The target is the delta subunit of malonate decarboxylase from Acidocella, or possibly one domain of it: MEQFQIRIEPARPAPGGRRLASLGVNASGNLELLVERSLPPGEAVFDIATAATGFRDLWEAVISDLCARLPVGGLHFSINDGGARPDVVGLRLMQGAALMEQPA

The starting binder is a nanobody (VHH) of 124 residues: QVQLVESGGGLVQAGGSLRLSCAASERIDSIEAMGWFRQAPGKEREFVAAIVRFLGRTDYADSVKGRFTISRDNNKNTISLQMNSLKPEDTAVYYCAADTGEAVDVDSDDYDHWGQGTQVTVSS

This is the structural model for those sequences.
């Protein structure tokens, strides 16, 4: 079990008004995710707890790619990962951001 | 099928406190989100408070923030709503709700299970 934080700044502000969403499951090959609109709009934070050790650089690469494609500023992602592959990680994070884009 | 039973409603003077409880027929540590909604006569049902399974995070309607507290007791299989500094505007039927879906927008009213409601009346 490994825990770390990845901070992205600058980040484009996430649209929408939803404050809190959750999705996914902490099972082998998957992750569960909580997304909160709690940060200044120019930054995003990802708190990761993962079953797989030694993959921080991969998490940074996946998250940097996501943030280049999607406006996630203001969002705090809390992740409990059961060993998801990068494509599952990317999908779950995109799904979480999409839930937050709904109006308040 | 999740069944939800509210209790603790009643009549209270303005400025008073009341604690609502909601018992679930399924383990609440497997329910993705639970919350409280309320409906006053002639008004649409509105979100009050919710708690998610993951990390126990909570959200509140602006009108109740600082006065109401949602909490969860996994051992008793209940959620509660502590309502302090009650105002006549808080008068409504309060409903417990649960969402068993894999993805949950917490303050939406599209929860898939609902209790029958409990009346809260705040007199001036």

The site centers on a set of target strands, where the leucines L20, L23 and L34 lie among polar residues such as S22, E32 and E36. Two arginines stand nearby, R18 and R19 in a loop, and another, R92, belongs to a helix. The nanobody approaches mainly with two loops. CDR2 lies across the strands, while CDR3 runs alongside target residues 20 to 24 and forms backbone hydrogen bonds with them.

All structures and outcomes described here come from computation, and none has been measured. Residues are numbered sequentially along each chain, without an antibody numbering scheme. Every swap is in the binder, and each mutant is compared with its parent, the best design up to that point.

## Mutant 1: T58L/V104I/V106I

The triple swap T58L/V104I/V106I is predicted to diminish binding. In CDR3, both isoleucines keep the backbone hydrogen bonds of the valines they replace, I104 with target S22 and I106 with target L20. I106 also reaches target A21. In CDR2, T58 only grazes target L20, L58 makes no lasting contact, and the binder's L55 loses its hold on target L34. The added bulk brings no net benefit, but the loss cannot be assigned to any one swap. The starting design remains the parent.

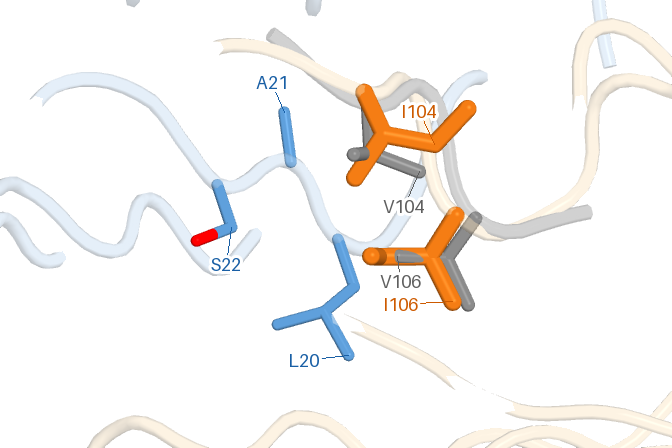
V104I and V106I beside target L20, A21 and S22, with old side chains in gray, new ones in orange and target residues in blue. In every panel, a dashed line is a polar contact in that particular model; the text goes by what most predictions agree on, which may be fewer bonds.

## Mutant 2: A103V

A103V, in CDR3, is predicted to be harmless, ranking about level with the parent. Alanine rests against target L23, and the larger valine touches both L23 and the helix residue L99. Elsewhere, the binder's L55 and R57 lose contact with target L34 and L20, respectively, and the binder's E32 comes close to the target's E32, pairing like charges. These changes may cancel the new hydrophobic contact. The swap is not kept.

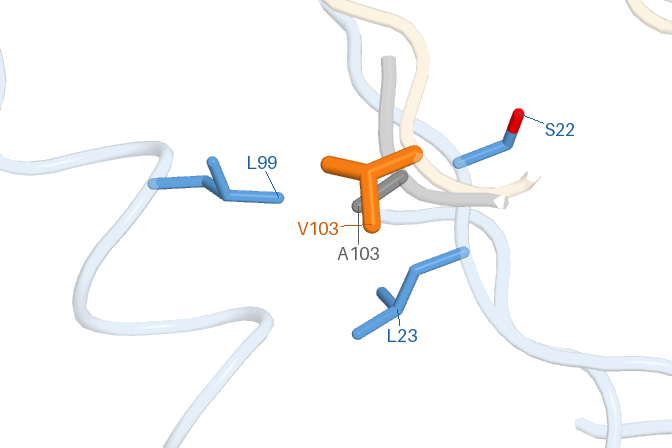
A103V with target S22, L23 and L99.

## Mutant 3: F54L/V104L/D105S

F54L/V104L/D105S ranks far lower than the parent. No reliable complex is predicted, so only the old contacts can guide interpretation. In the parent, the CDR2 ring of F54 covers target E32, L33, L34, S78, I79 and N80. In CDR3, V104 pairs its backbone with target S22, and D105 forms a salt bridge with target R18. The mutant shrinks the ring to an aliphatic group, enlarges the valine and removes the charge, and any of these could contribute. The parent stands.

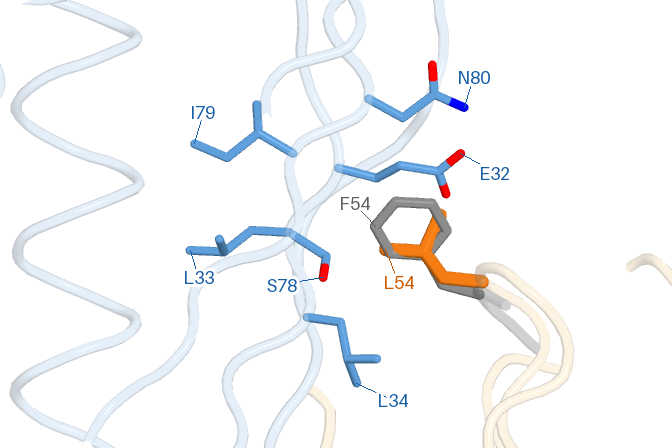
F54L with target E32, L33, L34, S78, I79 and N80.

## Mutant 4: E32Q

The CDR1 swap E32Q is predicted to boost binding. The binder's glutamate hardly reaches target S22, whereas glutamine forms a hydrogen bond to that residue's backbone. The binder's R53 also gains a hydrogen bond to the backbone of target G24, although the binder's E102 no longer leans on that glycine.

Glutamine is nearly the same size as glutamate, but it is neutral and can donate hydrogen bonds. That probably suits a position facing exposed backbone, with the target's own acidic E32 nearby. This mutant becomes the parent.

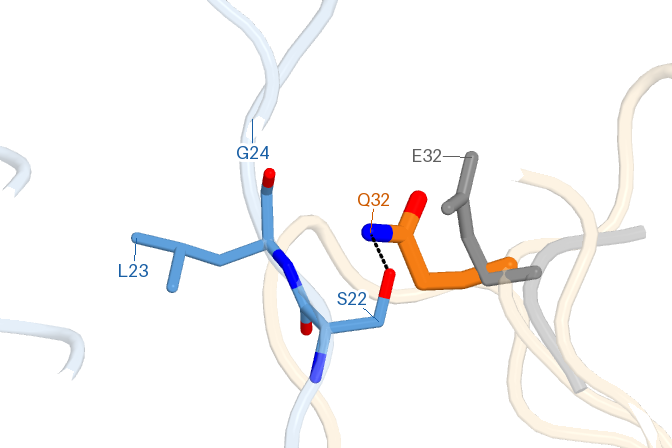
E32Q with target S22, L23 and G24.

## Mutant 5: V106N

The calculation disfavors V106N. In the parent, this CDR3 valine lies against target L20 and shares a backbone hydrogen bond with it, while asparagine maintains neither contact. The binder's R57 and D59 also lose touch with L20, and its Q32 loses the bond to target S22. A polar amide is a poor partner for a leucine side chain, which may explain why the surrounding contacts loosen. V106 is retained.

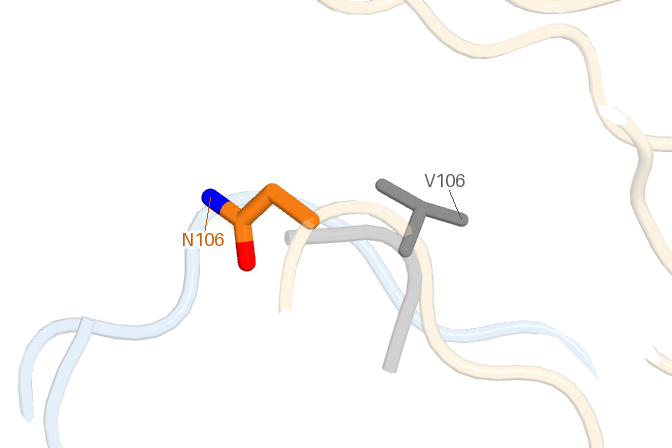
V106N, with the old binder laid onto the new pose and no target residue close enough to be drawn.

## Mutant 6: R57Y

R57Y makes little difference to the ranking. The CDR2 arginine stretches across target L20, L34 and E36 and forms a salt bridge with E36. Tyrosine keeps only the contact with L34. Meanwhile, the binder's Q32 settles against target S22 and trades its hydrogen bond there for bonds to the backbone of L23 and G24. This rearrangement may offset the loss, and the salt bridge appears dispensable in this setting. With no gain, the parent keeps R57.

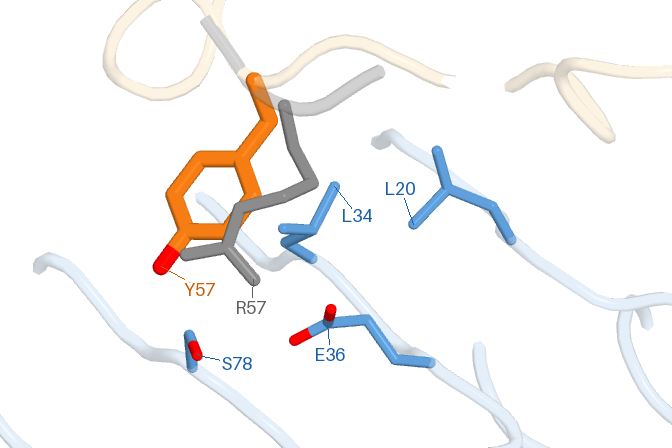
R57Y with target L20, L34, E36 and S78.

## Mutant 7: Q32Y

Q32Y is predicted to be very harmful. The parent's glutamine forms a hydrogen bond with the backbone of target S22, but with tyrosine the calculation finds no dependable placement for the binder. Tyrosine can also donate a hydrogen bond, though only from the end of a large, rigid ring. Since both glutamate and glutamine are accommodated here, a plausible reading is that the space requires a slender, flexible side chain. Q32 stays.

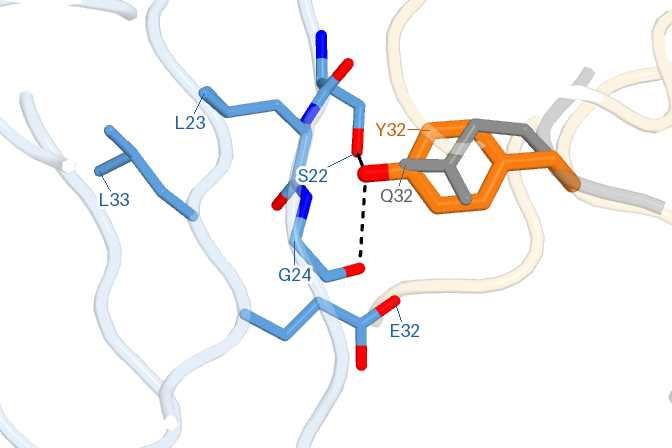
Q32Y with target S22, L23, G24, E32 and L33.

## Mutant 8: V52T

With V52T, the design ranks far lower, and its docking becomes uncertain. In the parent, this CDR2 valine sits against target S22, close to the leucines L20 and L34. Threonine has almost the same shape but replaces a methyl group with a hydroxyl. The likely cost is therefore polarity, since a hydroxyl enclosed in an interface gives up its bonds to water and may find no substitute. The parent is unchanged.

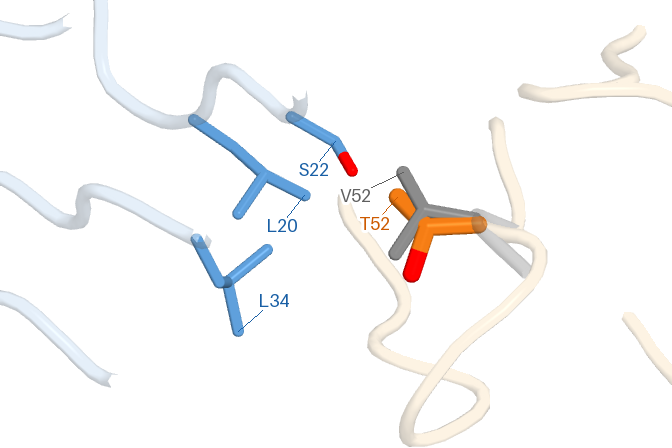
V52T, with the mutant laid onto the earlier design's pose beside target L20, S22 and L34.

## Mutant 9: D105P/D107Y/S108N

The CDR3 combination D105P/D107Y/S108N is predicted to boost binding greatly. D105 gives up its salt bridge with target R18, and proline only brushes R18, L99 and Q102. At position 107, an aspartate with marginal contacts becomes a tyrosine that lies against target R18 and L20 and forms hydrogen bonds to the backbone of R19 and L20. N108 forms a hydrogen bond with R18, which the serine scarcely reached.

Other contacts adjust. The binder's V106 loses its backbone bond to target L20, D59 loses contact with the same leucine, and Q32 rests on target S22 while moving its hydrogen bond to G24. An aromatic ring can cover both a leucine and the long stem of an arginine, and proline may stiffen the loop, but this mutant cannot separate the contributions. All three swaps pass into the new parent.

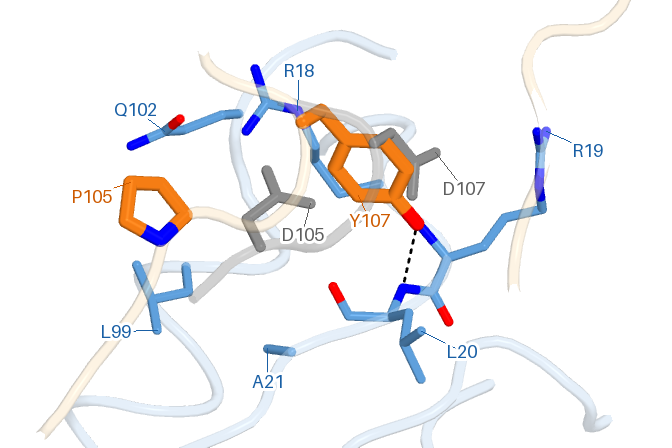
D105P and D107Y with target R18, R19, L20, A21, L99 and Q102.

## Mutant 10: T100S

T100S, also in CDR3, is predicted to be harmful. Neither threonine nor serine makes sustained contact with the target, and the one change noted at the interface is a renewed contact between the binder's D59 and target L20. The contacts do not explain the result. The branched threonine may help shape the loop, and it is kept.

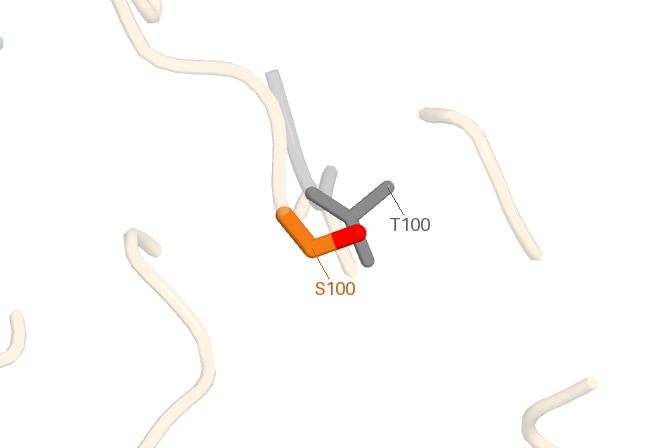
T100S, with no target residue close enough to be drawn.

## Mutant 11: F54L

On its own, F54L is strongly disfavored by the calculation. Leucine still touches target E32, L33 and L34, but it no longer reaches S78, I79 and N80 on the neighboring strand. The binder's Q32 also loses contacts with target S22 and L23. Hydrophobicity alone seems insufficient here, as the broad phenylalanine ring bridges two strands and leucine covers only one. This swap could account for much of the decline in mutant 3, although it does not clear the other swaps made there. F54 remains.

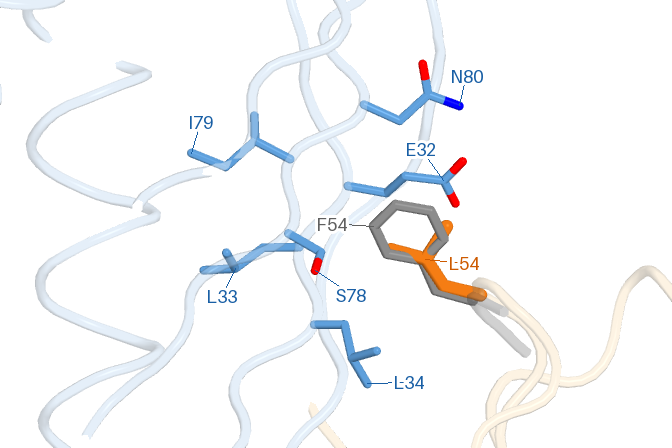
F54L shown against target E32, L33, L34, S78, I79 and N80.

## Mutant 12: A103V

Made in the present parent, A103V is predicted to be helpful. Where alanine touches target L23, valine now leans on L99 in the helix. The binder's V104 gains contact with target S22, while its Q32 loses contacts with S22 and L23.

The same swap was neutral in mutant 2, before Q32, P105, Y107 and N108 were present. The remodeled surroundings may let valine reach L99 at less cost, so a neutral swap can be worth revisiting once its neighbors change. This mutant becomes the parent.

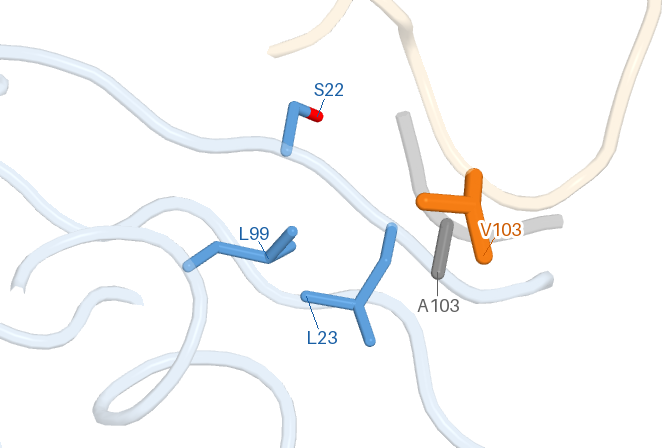
A103V in the remodeled CDR3, with target S22, L23 and L99.

## Mutant 13: Y107I

Y107I is predicted to diminish binding sharply. Tyrosine covers target R18 and L20 and bonds to the backbone of R19 and L20, whereas isoleucine has no persistent contact with the target. The binder's N108 also loses its hydrogen bond to target R18, and V104 no longer rests its side chain on target S22. Like the original aspartate, isoleucine lacks tyrosine's reach and its pairing of a flat ring with a hydroxyl. The result supports a large role for Y107 in the gain of mutant 9, and tyrosine is retained.

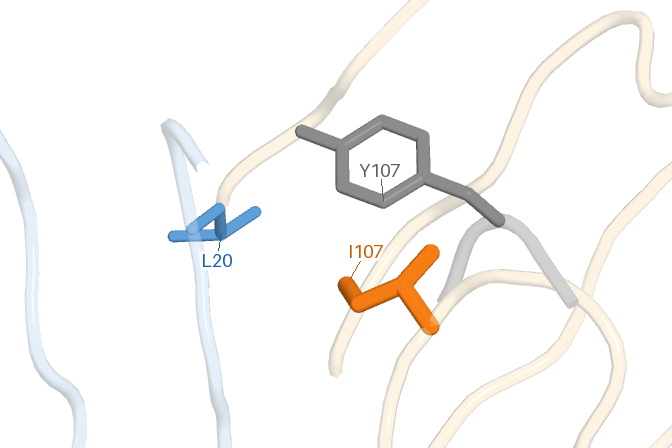
Y107I near target L20, with the old binder laid onto the new pose.

## Mutant 14: L55F

The CDR2 swap L55F ranks lower than the parent. Both side chains touch target L34, so the larger ring finds no new partner. The binder's Q32 regains its contacts with target S22 and L23, while V104 loses its side-chain contact with S22. These exchanges offer no clear explanation for the decline. L55 stays.

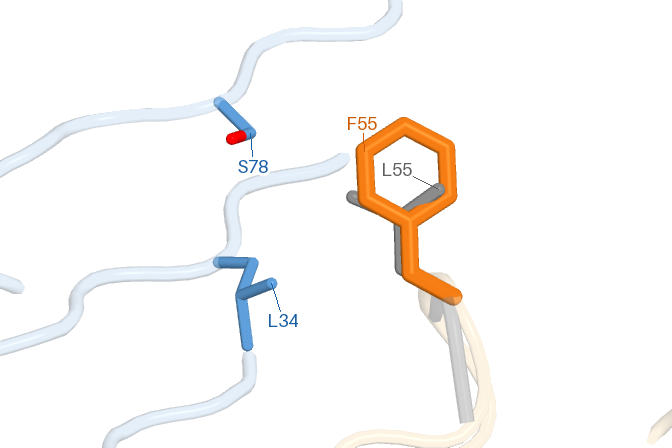
L55F with target L34 and S78.

## Mutant 15: E102W

The calculation strongly disfavors E102W. The CDR3 glutamate touches target V25 and forms a salt bridge with target R92. Tryptophan preserves the backbone hydrogen bond to target G24 and spreads over G24, V25, N30 and R92, but it cannot form the salt bridge. Nearby, the binder's V103 gains contact with target L23, and V104 loses its side-chain contact with S22. Broader coverage apparently does not repay the loss of a charge partner for R92, and the bulky ring may also strain the loop. The parent keeps E102.

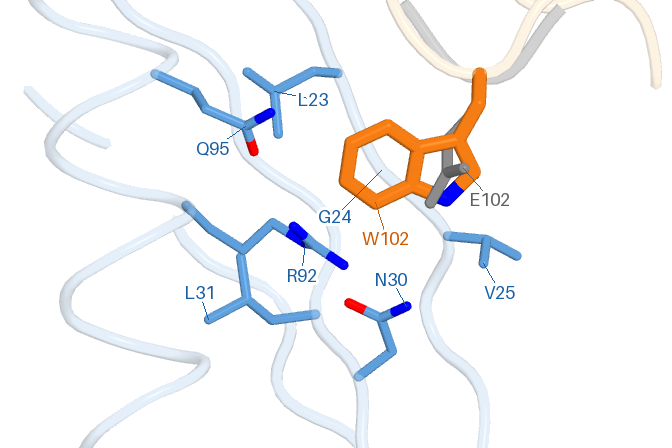
E102W with target L23, G24, V25, N30, R92 and their neighbors.

## Mutant 16: D59Y

A large drop in predicted binding follows D59Y. The CDR2 aspartate forms a salt bridge with target R19, while tyrosine lies against target L20 instead, and the binder shifts position. In CDR3, P105, V106 and Y107 gain contacts with target R18, L20 and R19, respectively. In CDR2, however, L55 loses target L34, and R57 no longer lies along target L20 and E36. The small acid probably helps to locate the binder, a role that a large neutral ring does not fill. D59 is kept.

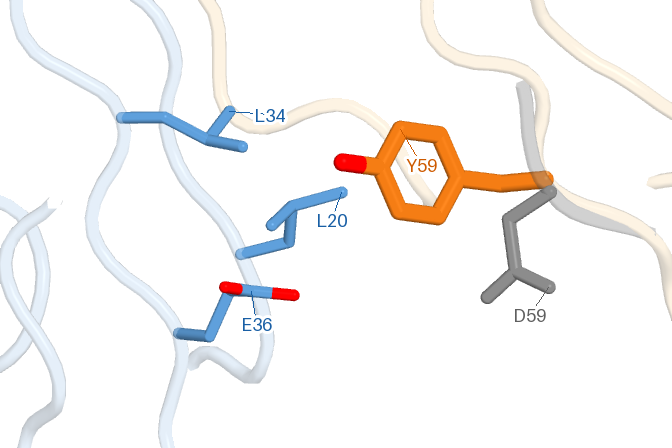
D59Y with target L20, L34 and E36, the old binder being laid onto the new pose.

## Mutant 17: R57I

R57I ranks far below the parent. Isoleucine keeps arginine's contacts with target L20 and L34 but loses E36 and its salt bridge. The binder's L55 also comes away from L34, and Y107 loses its hydrogen bond to the backbone of target R19.

Lost charge is unlikely to be the whole explanation, because tyrosine gave up the same salt bridge without penalty in mutant 6. The short, branched isoleucine may fit less well than either longer side chain, or the present parent may depend more on arginine. R57 remains.

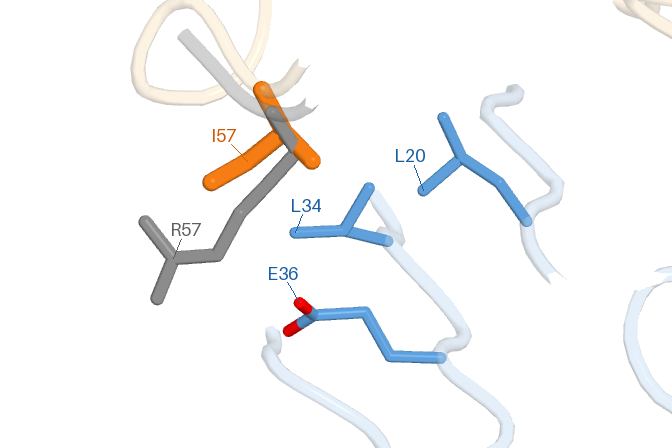
R57I with target L20, L34 and E36.

## Mutant 18: L55F/R57K/V104H

L55F/R57K/V104H is predicted to be harmful. Lysine reproduces arginine's contacts with target L20, L34 and E36, including the salt bridge. Histidine keeps valine's backbone bond and contact with target S22 and also reaches L23. F55, however, only skims target L34 and S78, where leucine sat firmly on L34. Because L55F ranks lower by itself, it may be enough to explain this result, and the separate effects of the other two swaps are unknown. None is carried forward.

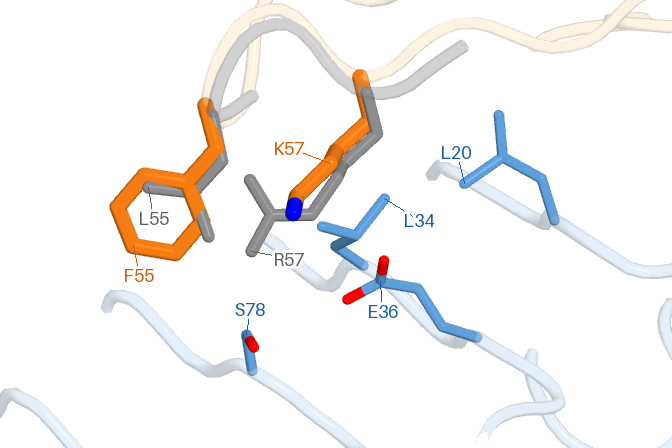
R57K and L55F with target L20, L34, E36 and S78.

## Mutant 19: F54Y/R57Y/E102W

F54Y/R57Y/E102W is heavily disfavored, and the calculation yields no trustworthy complex. The swaps remove the side chains that form salt bridges with target E36 and R92, and they add a hydroxyl to the ring that spans the target's strands. E102W is very harmful alone, whereas R57Y was harmless in an earlier parent. F54Y has not been tested separately, so its share is unknown. The parent is retained.

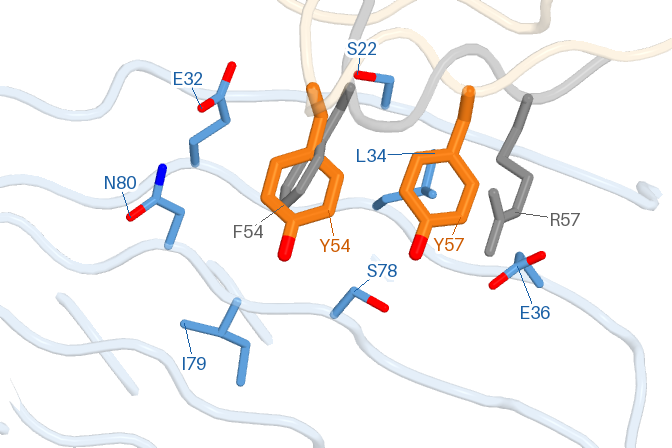
F54Y and R57Y with target S22, E32, L34, E36, S78, I79 and N80.

## The resulting design and what the target wants

The best design is mutant 12, which carries E32Q/A103V/D105P/D107Y/S108N. It ranks far higher than the starting nanobody, and its interface is predicted with confidence.

Its sequence is: QVQLVESGGGLVQAGGSLRLSCAASERIDSIQAMGWFRQAPGKEREFVAAIVRFLGRTDYADSVKGRFTISRDNNKNTISLQMNSLKPEDTAVYYCAADTGEVVPVYNDDYDHWGQGTQVTVSS

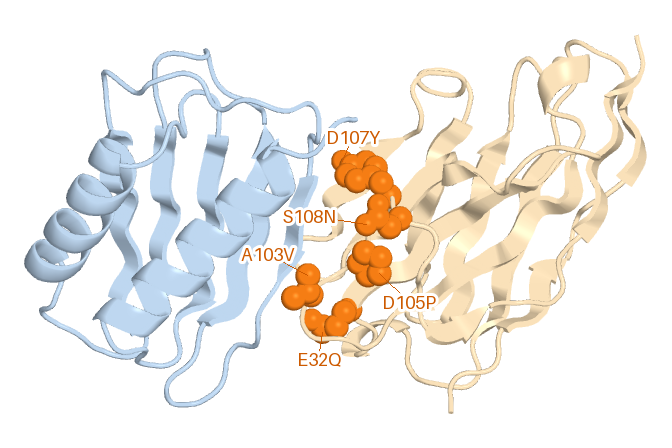
The whole final complex, with the target in pale blue, the binder in pale orange and the side chains that differ from the start as orange spheres.

The predictions favor two aromatic anchors on the binder. F54 spans the target strands bearing residues 32 to 34 and 78 to 80, and Y107 covers target R18 and L20 while bonding to the nearby backbone. Around them, modest nonpolar side chains are preferred: valine at 52 against target L20 and S22, leucine at 55 against L34, valine at 106 and, with the remodeled CDR3, valine at 103 against L99. P105 and N108 accompany Y107, though their individual value is untested.

Among polar residues, the predictions favor acids at binder positions 59 and 102, facing target R19 and R92, and a neutral, flexible glutamine at 32. Position 57 appears to suit a long side chain, with arginine pairing with target E36. The model also retains salt bridges from the binder's R53 and D62 to target E32 and R19, and backbone bonds from the binder's residues 102 and 104 to target G24 and S22.

The swaps to avoid, according to the calculation, are those that replace either anchor with an aliphatic residue, make position 52 or 106 polar, put isoleucine at 57 or trim T100 to serine. Large rings at 32, 55, 59 and 102 are also disfavored, even where they touch more of the target.